The target is a phosphorylase from the cyanobacterial order Pleurocapsales, possibly a single domain of the enzyme. Its site combines a largely hydrophobic helical surface with a short strand and neighbouring loops, and the binder is a nanobody.

Target sequence: MLINTIVVPQGAEYQAVCRGLLKAQVDGIQVIAIPIGVRHISQVLANYSEQIDSWANVLIMGLCGSLSDSYTVQDSVLIKSCQDLNHNLIDLDAELTAKIQQKLSIDLVNALTSDRIITQAKDKLILAQQYPTTIVEMEGYSYIKELQRQGISVAMVRVVSDDLRGDLPNLNQAIDSQGNLKTLPLAISFIKQPLAAIRLIKGSLAGLKALEEITTKLFNV

Starting nanobody: QVQLVETGGGSVQAGDSLTLSCAASERISSFVIIGWYRQVPGKEREPVAALDLVFLNTNYADSVEGRFTISRDNAKNTMYLRMSSLKPEDTAVYYCAALRITDEPSFKDYWGQGTQVTVSS

Backbone model:
Amino acid sequence: MLINTIVVPQGAEYQAVCRGLLKAQVDGIQVIAIPIGVRHISQVLANYSEQIDSWANVLIMGLCGSLSDSYTVQDSVLIKSCQDLNHNLIDLDAELTAKIQQKLSIDLVNALTSDRIITQAKDKLILAQQYPTTIVEMEGYSYIKELQRQGISVAMVRVVSDDLRGDLPNLNQAIDSQGNLKTLPLAISFIKQPLAAIRLIKGSLAGLKALEEITTKLFNV
Amino acid sequence: QVQLVETGGGSVQAGDSLTLSCAASERISSFVIIGWYRQVPGKEREPVAALDLVFLNTNYADSVEGRFTISRDNAKNTMYLRMSSLKPEDTAVYYCAALRITDEPSFKDYWGQGTQVTVSS
């Protein structure tokens, strides 16, 4: 596979991708863990300034929320274009995306990058009316823009972990200014909204399993 | 009933390392958050380290960052706190804790009985 670098949110998403690569028995793929969201993109990329010259084809991977009834928990999608909340649009690399699509045989959709987790199904429906996008995630637009500015070809694959069938607990207060998930606020959110928390946990675990599996499929020869 | 049992406490010298173990009566994978707390007599129990088992994020108190490591071994149903570069101010009773989904469904926290760690200067 032409991809030599995967960019993925830190924690469980990173670990799922690493497990998927191990199962595929592929060498030479660098996996870069990033904080949640885009607040620290300049710092993150500065930390890799020596390695970034070797990044030819980059795949962004991770979980996402679905804004469409057509996609539910565990569904994997390939991203054609990504849009921010200010309606700025950026296309993923067409040639790289086509090669990934041939290997994975998954649907091609458009993504919205949000500065926060969209926890309520009603808010997802509002976003679906405001933006011509099928999924929402927190990293894509800004990372794609900066990597492409440096001449890197970028594609993105996302796996649905939450959909329109129910709400998540309010997790935004659990993400600190560094993009790290803080465990005590997370525990409080689970206790305060237990049914929503169970939905989050089940959807995240199912999405992470699918993320591992799609990684293995993509890189298995 | 979930039971958590700490072992590995004891008396050590400043600069030494010590690993605490917490054996669980349930699979570690059945918890959603695990952690270690400590309490100095006359003071409030304070968090030391925590790991969420859904998103795999770790958090540490500022006073132990870089010196302590939380981990678990799913096959042994055990969580750990590896403590290095111990200081006299790390002297406390250490408790393991876990958060789990119950049958109602809700979330409930469980606590061990504690193990003493004493660090001499």

All structures and outcomes here are computed estimates of how good the interface is, untested by experiment. Residues are numbered sequentially along each chain, not by an antibody scheme. Each candidate makes one or more swaps in the parent sequence, the best nanobody so far, and is compared with it.

Problem: Binder Asn59, in CDR2, hydrogen-bonds to the target's Leu181 and Thr183 backbone and Thr183 side chain, while resting against Lys182 and Thr183. What does Asn59His do?

Solution: The swap is predicted to be very harmful, and no reliable bound arrangement emerges. Histidine can form hydrogen bonds, but its ring probably cannot reproduce the geometry of the small amide.

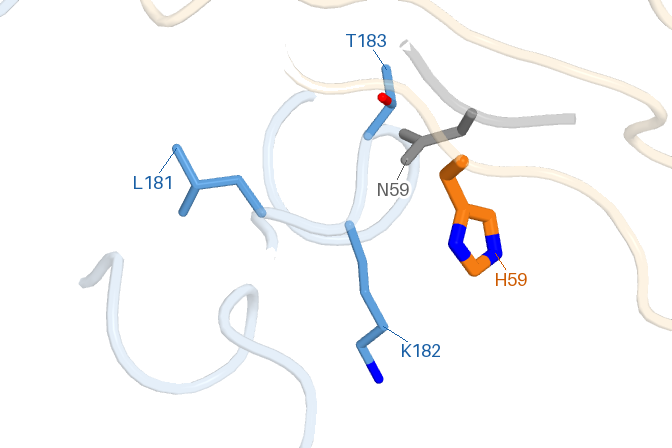
Asn59His beside target Leu181, Lys182 and Thr183, with the old side chain gray, the new one orange and target residues blue. Here and below, any dashes link polar atoms that lie close in one sampled model; some don't hold up in repeat predictions, and the text doesn't count them.

Problem: Binder Val32, in CDR1, touches target Ile201. How does Val32Ile, one carbon larger, fare?

Solution: It is expected to hurt. Ile32 reaches target Phe190 as well as Ile201, but binder Phe107 loses target Ile198. The added bulk may disturb the neighbouring CDR3 packing.

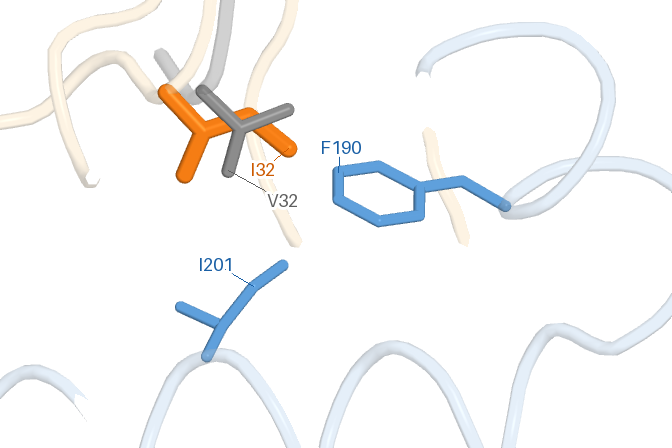
Val32Ile with target Phe190 and Ile201.

Problem: In CDR2, binder Leu56 lies against target Gly11, Ala12 and Gln15. What follows from Leu56Phe?

Solution: This is expected to hurt badly. The nanobody can no longer be placed with confidence, perhaps because a rigid ring fits poorly so close to the target backbone.

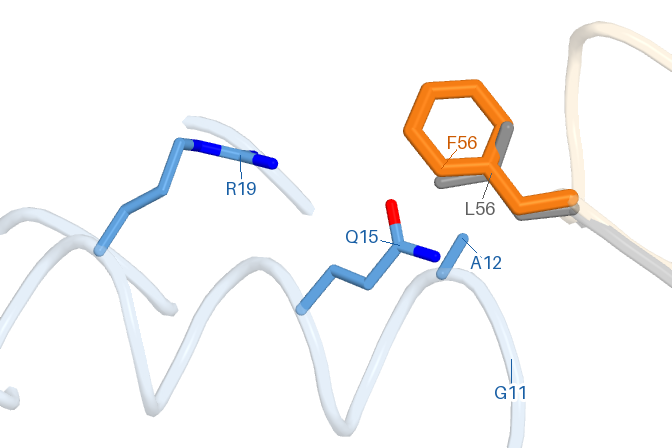
Leu56Phe near target Gly11, Ala12, Gln15 and Arg19.

Problem: Val32Leu + Asn59Gln alters both the contact with target Ile201 and the amide bonded to target Leu181 and Thr183. What happens when each side chain keeps its chemistry but grows longer?

Solution: The pair is predicted to be very harmful, leaving no trustworthy model of the complex. This candidate alone cannot show which swap is responsible.

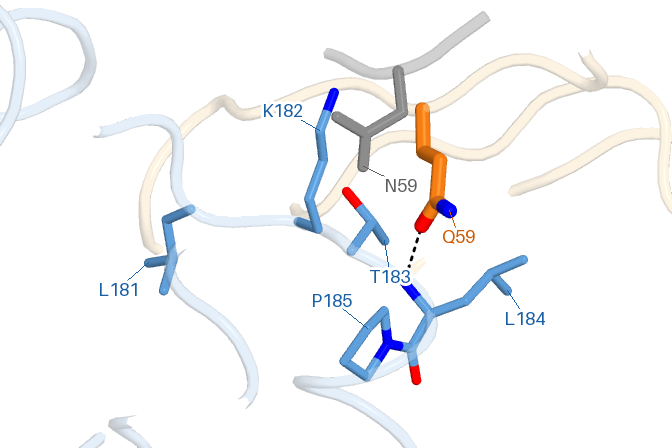
Asn59Gln with target residues Leu181 through Pro185.

Problem: What does Val32Leu do alone, replacing only the valine that meets target Ile201?

Solution: It too is expected to hurt severely, with no dependable placement even though binder Asn59 is intact. Both larger side chains do worse than valine, which suggests that space here is limited.

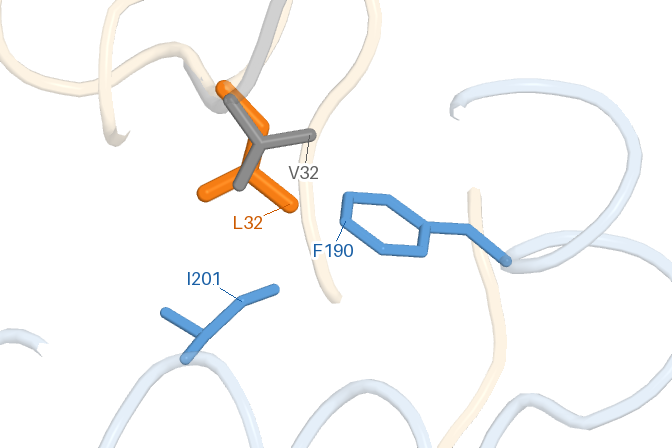
Val32Leu beside target Phe190 and Ile201.

Problem: Binder Ile33 in CDR1 touches target Thr183 and Ala187, and binder Asp52 in CDR2 touches target Leu186. How does Ile33Ser + Asp52Tyr compare?

Solution: The combination is predicted to be strongly harmful, and its contacts are too uncertain to read. Lost packing at 33 or crowding at 52 could be the cause. The starting nanobody remains the parent sequence.

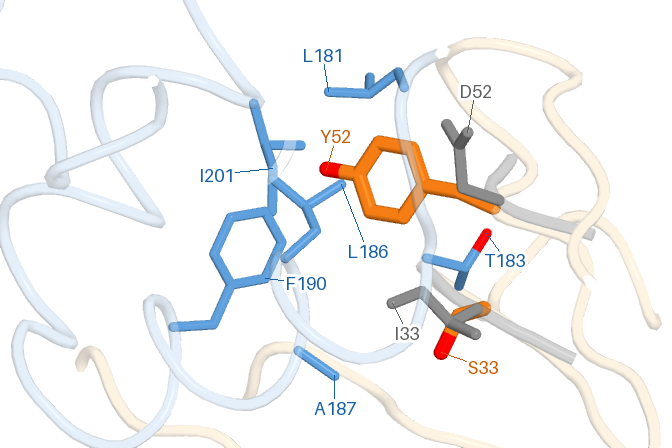
Ile33Ser + Asp52Tyr among target Leu181, Thr183, Leu186, Ala187, Phe190 and Ile201.

Problem: Within CDR2, binder Val54 contacts target Ile201, and binder Asn57 contacts target Leu181. What comes of Val54Ile + Asn57Ile?

Solution: Together they are predicted to be helpful, and both enter the parent sequence. Ile54 keeps target Ile201, while Ile57 keeps target Leu181 and adds Gln10. Burying more nonpolar surface is a plausible reason, though neither swap can take the credit alone.

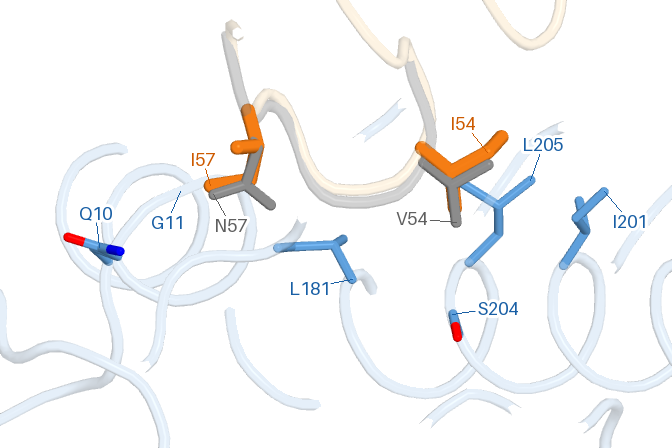
Val54Ile + Asn57Ile with target Gln10, Gly11, Leu181, Ile201, Ser204 and Leu205.

Problem: Binder Leu51, in CDR2, only grazes target Thr183. What is the effect of adding a charge with Leu51Arg?

Solution: The swap is expected to help and is carried forward. Arginine makes the same marginal contact, so the contacts do not explain the gain.

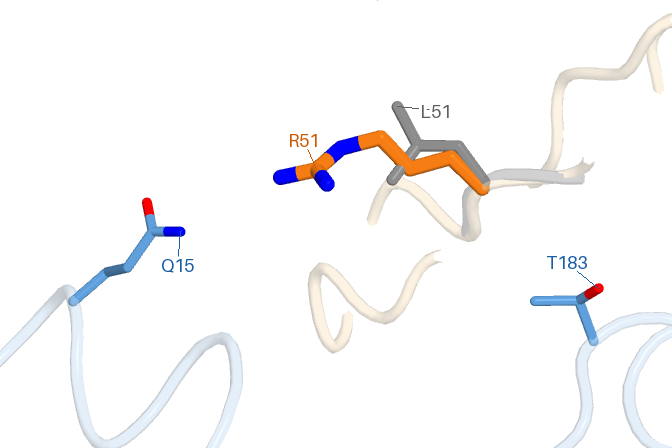
Leu51Arg with target Gln15 and Thr183.

Problem: Asn59Gly removes the binder side chain that hydrogen-bonds to target Leu181 and Thr183 and leans on Lys182. How does this candidate do?

Solution: Glycine is predicted to be very harmful, and no convincing complex forms. Since it cannot crowd anything, the likely cause is the missing hydrogen bonds, possibly along with a looser backbone.

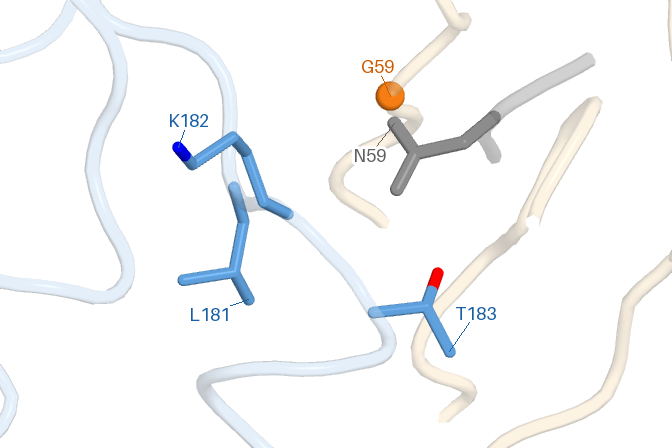
Asn59Gly beside target Leu181, Lys182 and Thr183.

Problem: Binder Ile57 sits against target Gln10 and Leu181. What does an aromatic ring, Ile57Phe, do here?

Solution: It is predicted to be helpful and joins the parent sequence. Phe57 retains both contacts and adds target Ile36 and Asn180, while binder Asn59 regains packing against target Thr183. The broad ring seems to cover more of this patch.

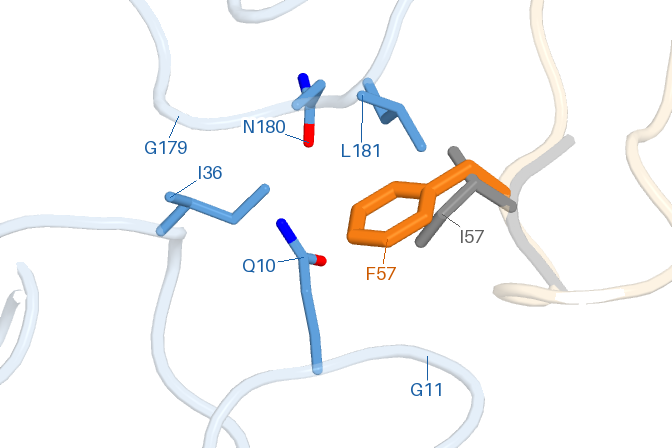
Ile57Phe among target Gln10, Gly11, Ile36, Gly179, Asn180 and Leu181.

Problem: Binder Ile33 now touches target Leu186 and Ala187, and binder Phe57 spans target Gln10, Ile36, Asn180 and Leu181. Where does Ile33Thr + Phe57Thr lead?

Solution: The pair is predicted to be harmless but no improvement, so it is not kept. Thr33 only brushes target Thr183 and Ala187, whereas Thr57 packs against and hydrogen-bonds with target Leu181 and Thr183. Binder Val32 and Ala50 gain target Ile201 and Leu184 respectively, and binder Asn59 loses its bond to target Leu181 and its packing on Thr183. The new contacts may roughly repay those lost.

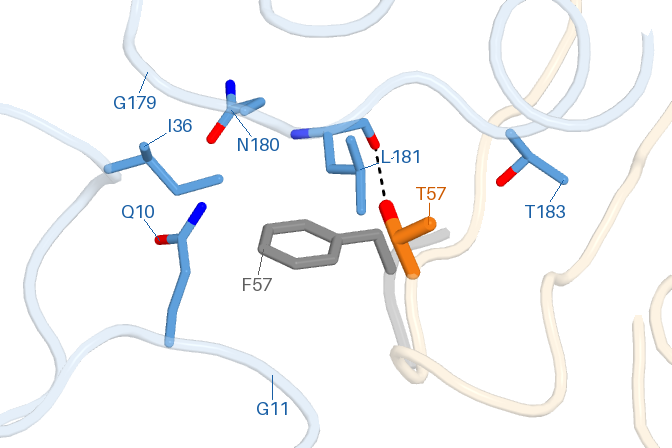
Phe57Thr with target Gln10, Ile36, Asn180, Leu181 and Thr183 among the residues drawn.

Problem: Binder Asp109, in CDR3, has no consistent contact with the target. What does Asp109Tyr change?

Solution: Tyrosine is expected to help, and the parent sequence takes it up. It rests on target Ala187. Binder Val32 gains target Ile201, binder Phe107 gains target Ile191, and binder Ile33 trades target Leu186 for Thr183. A ring probably suits this nonpolar helix face better than a carboxylate does.

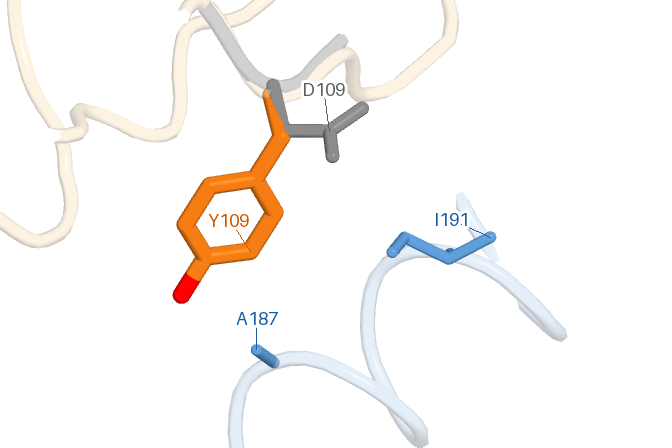
Asp109Tyr beside target Ala187 and Ile191.

Problem: Binder Arg51 makes only glancing contact with target Thr183. How does the small, neutral side chain of Arg51Ser fare?

Solution: Serine is predicted to be harmless, with no gain, and arginine stays. The faint contact is unchanged. The earlier benefit may therefore come from replacing leucine with something polar, rather than from the charge.

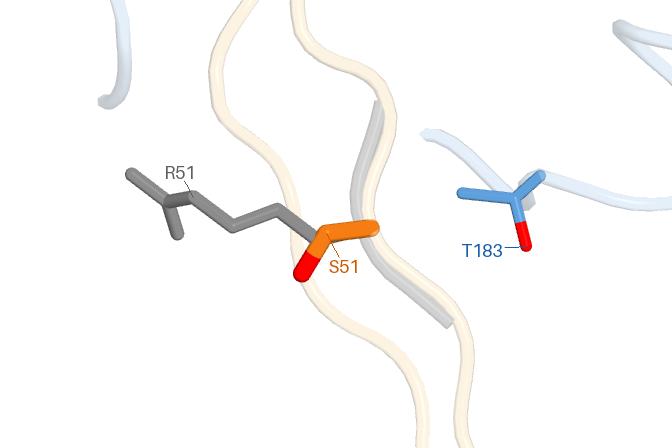
Arg51Ser near target Thr183.

Problem: Binder Asn59 still bonds to the target's Leu181 and Thr183 and touches Lys182. What about another small polar residue, Asn59Thr?

Solution: This swap is expected to hurt greatly. Thr59 keeps the hydrogen bonds to target Thr183 but loses the one to Leu181, along with packing on Lys182 and Thr183. It and binder Pro47 now touch target Leu184, while binder Val32 loses target Phe190. Threonine appears unable to bridge both backbone sites.

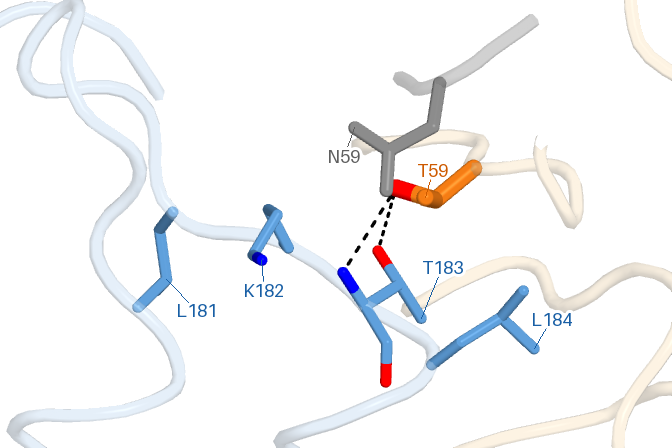
Asn59Thr with target Leu181, Lys182, Thr183 and Leu184.

Problem: Binder Tyr109 lies on target Ala187. What results from Tyr109Arg?

Solution: Arginine is predicted to be very harmful, leaving the binding arrangement uncertain. Both charged residues seen here trail tyrosine, consistent with a surface that prefers an uncharged ring.

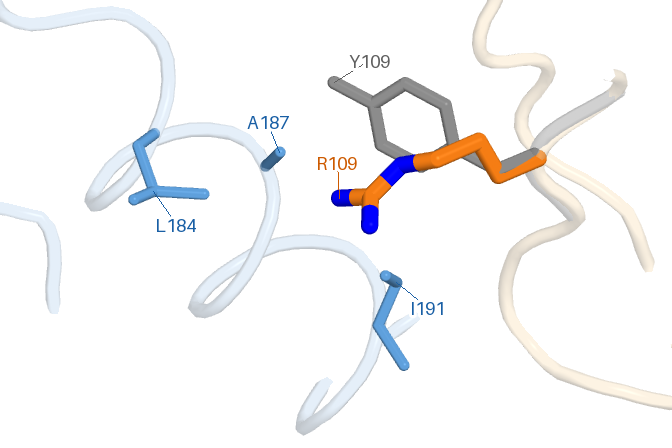
Tyr109Arg laid onto the parent sequence's pose, with target Leu184, Ala187 and Ile191.

Problem: Asn59Tyr puts a phenol in place of the binder amide that links target Leu181 and Thr183. How does it compare?

Solution: It is expected to hurt severely, and no credible placement is found. The hydroxyl probably sits too far out to restore asparagine's bonds.

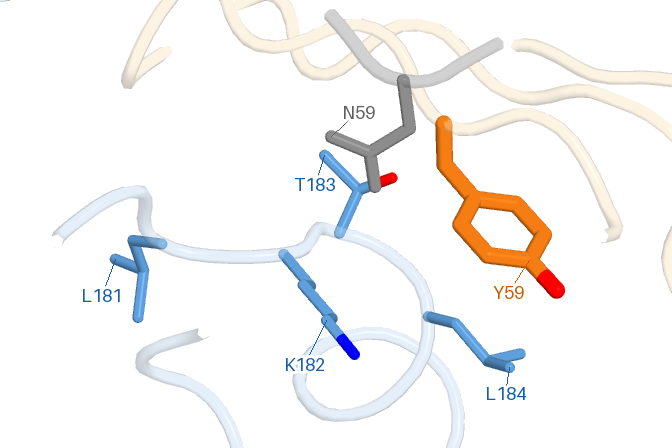
Asn59Tyr beside target Leu181, Lys182, Thr183 and Leu184.

The best design overall carries Leu51Arg + Val54Ile + Asn57Phe + Asp109Tyr. Its interface is modelled with confidence and is predicted to be far better than the starting one.

Final nanobody: QVQLVETGGGSVQAGDSLTLSCAASERISSFVIIGWYRQVPGKEREPVAARDLIFLFTNYADSVEGRFTISRDNAKNTMYLRMSSLKPEDTAVYYCAALRITDEPSFKYYWGQGTQVTVSS

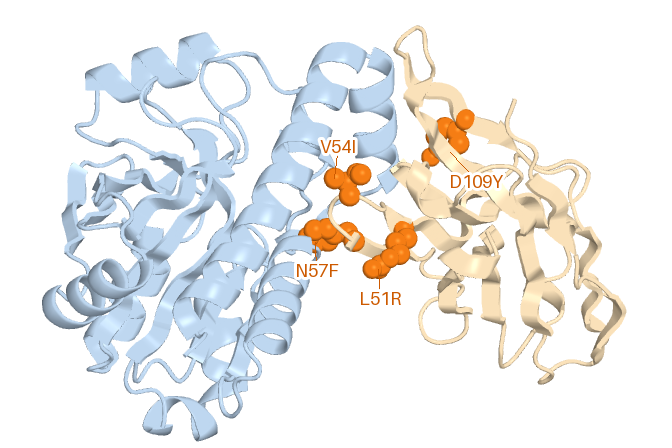
The final complex, with the target pale blue, the binder pale orange and side chains that differ from the start as orange spheres.

Against this target, the predictions favor a precise polar anchor amid hydrophobic packing. The anchor is binder Asn59, which bridges the backbone of target Leu181 and Thr183. Binder Phe55 adds a backbone hydrogen bond to target Ala12 and nestles among Leu181, Leu186, Leu200 and Ser204, while binder Phe107 covers the target's helical surface from Phe190 to Ile201. Neither ring is varied, so their importance is inferred from contacts alone.

Around this core, the predictions favor tyrosine at binder position 109, a polar residue at 51, and phenylalanine at 57, although threonines at both 33 and 57 do about as well. Isoleucine fits at 54, with its separate effect unknown. They advise against replacing Asn59, enlarging Val32, putting phenylalanine at 56, placing a charge at 109, or combining Ser33 with Tyr52.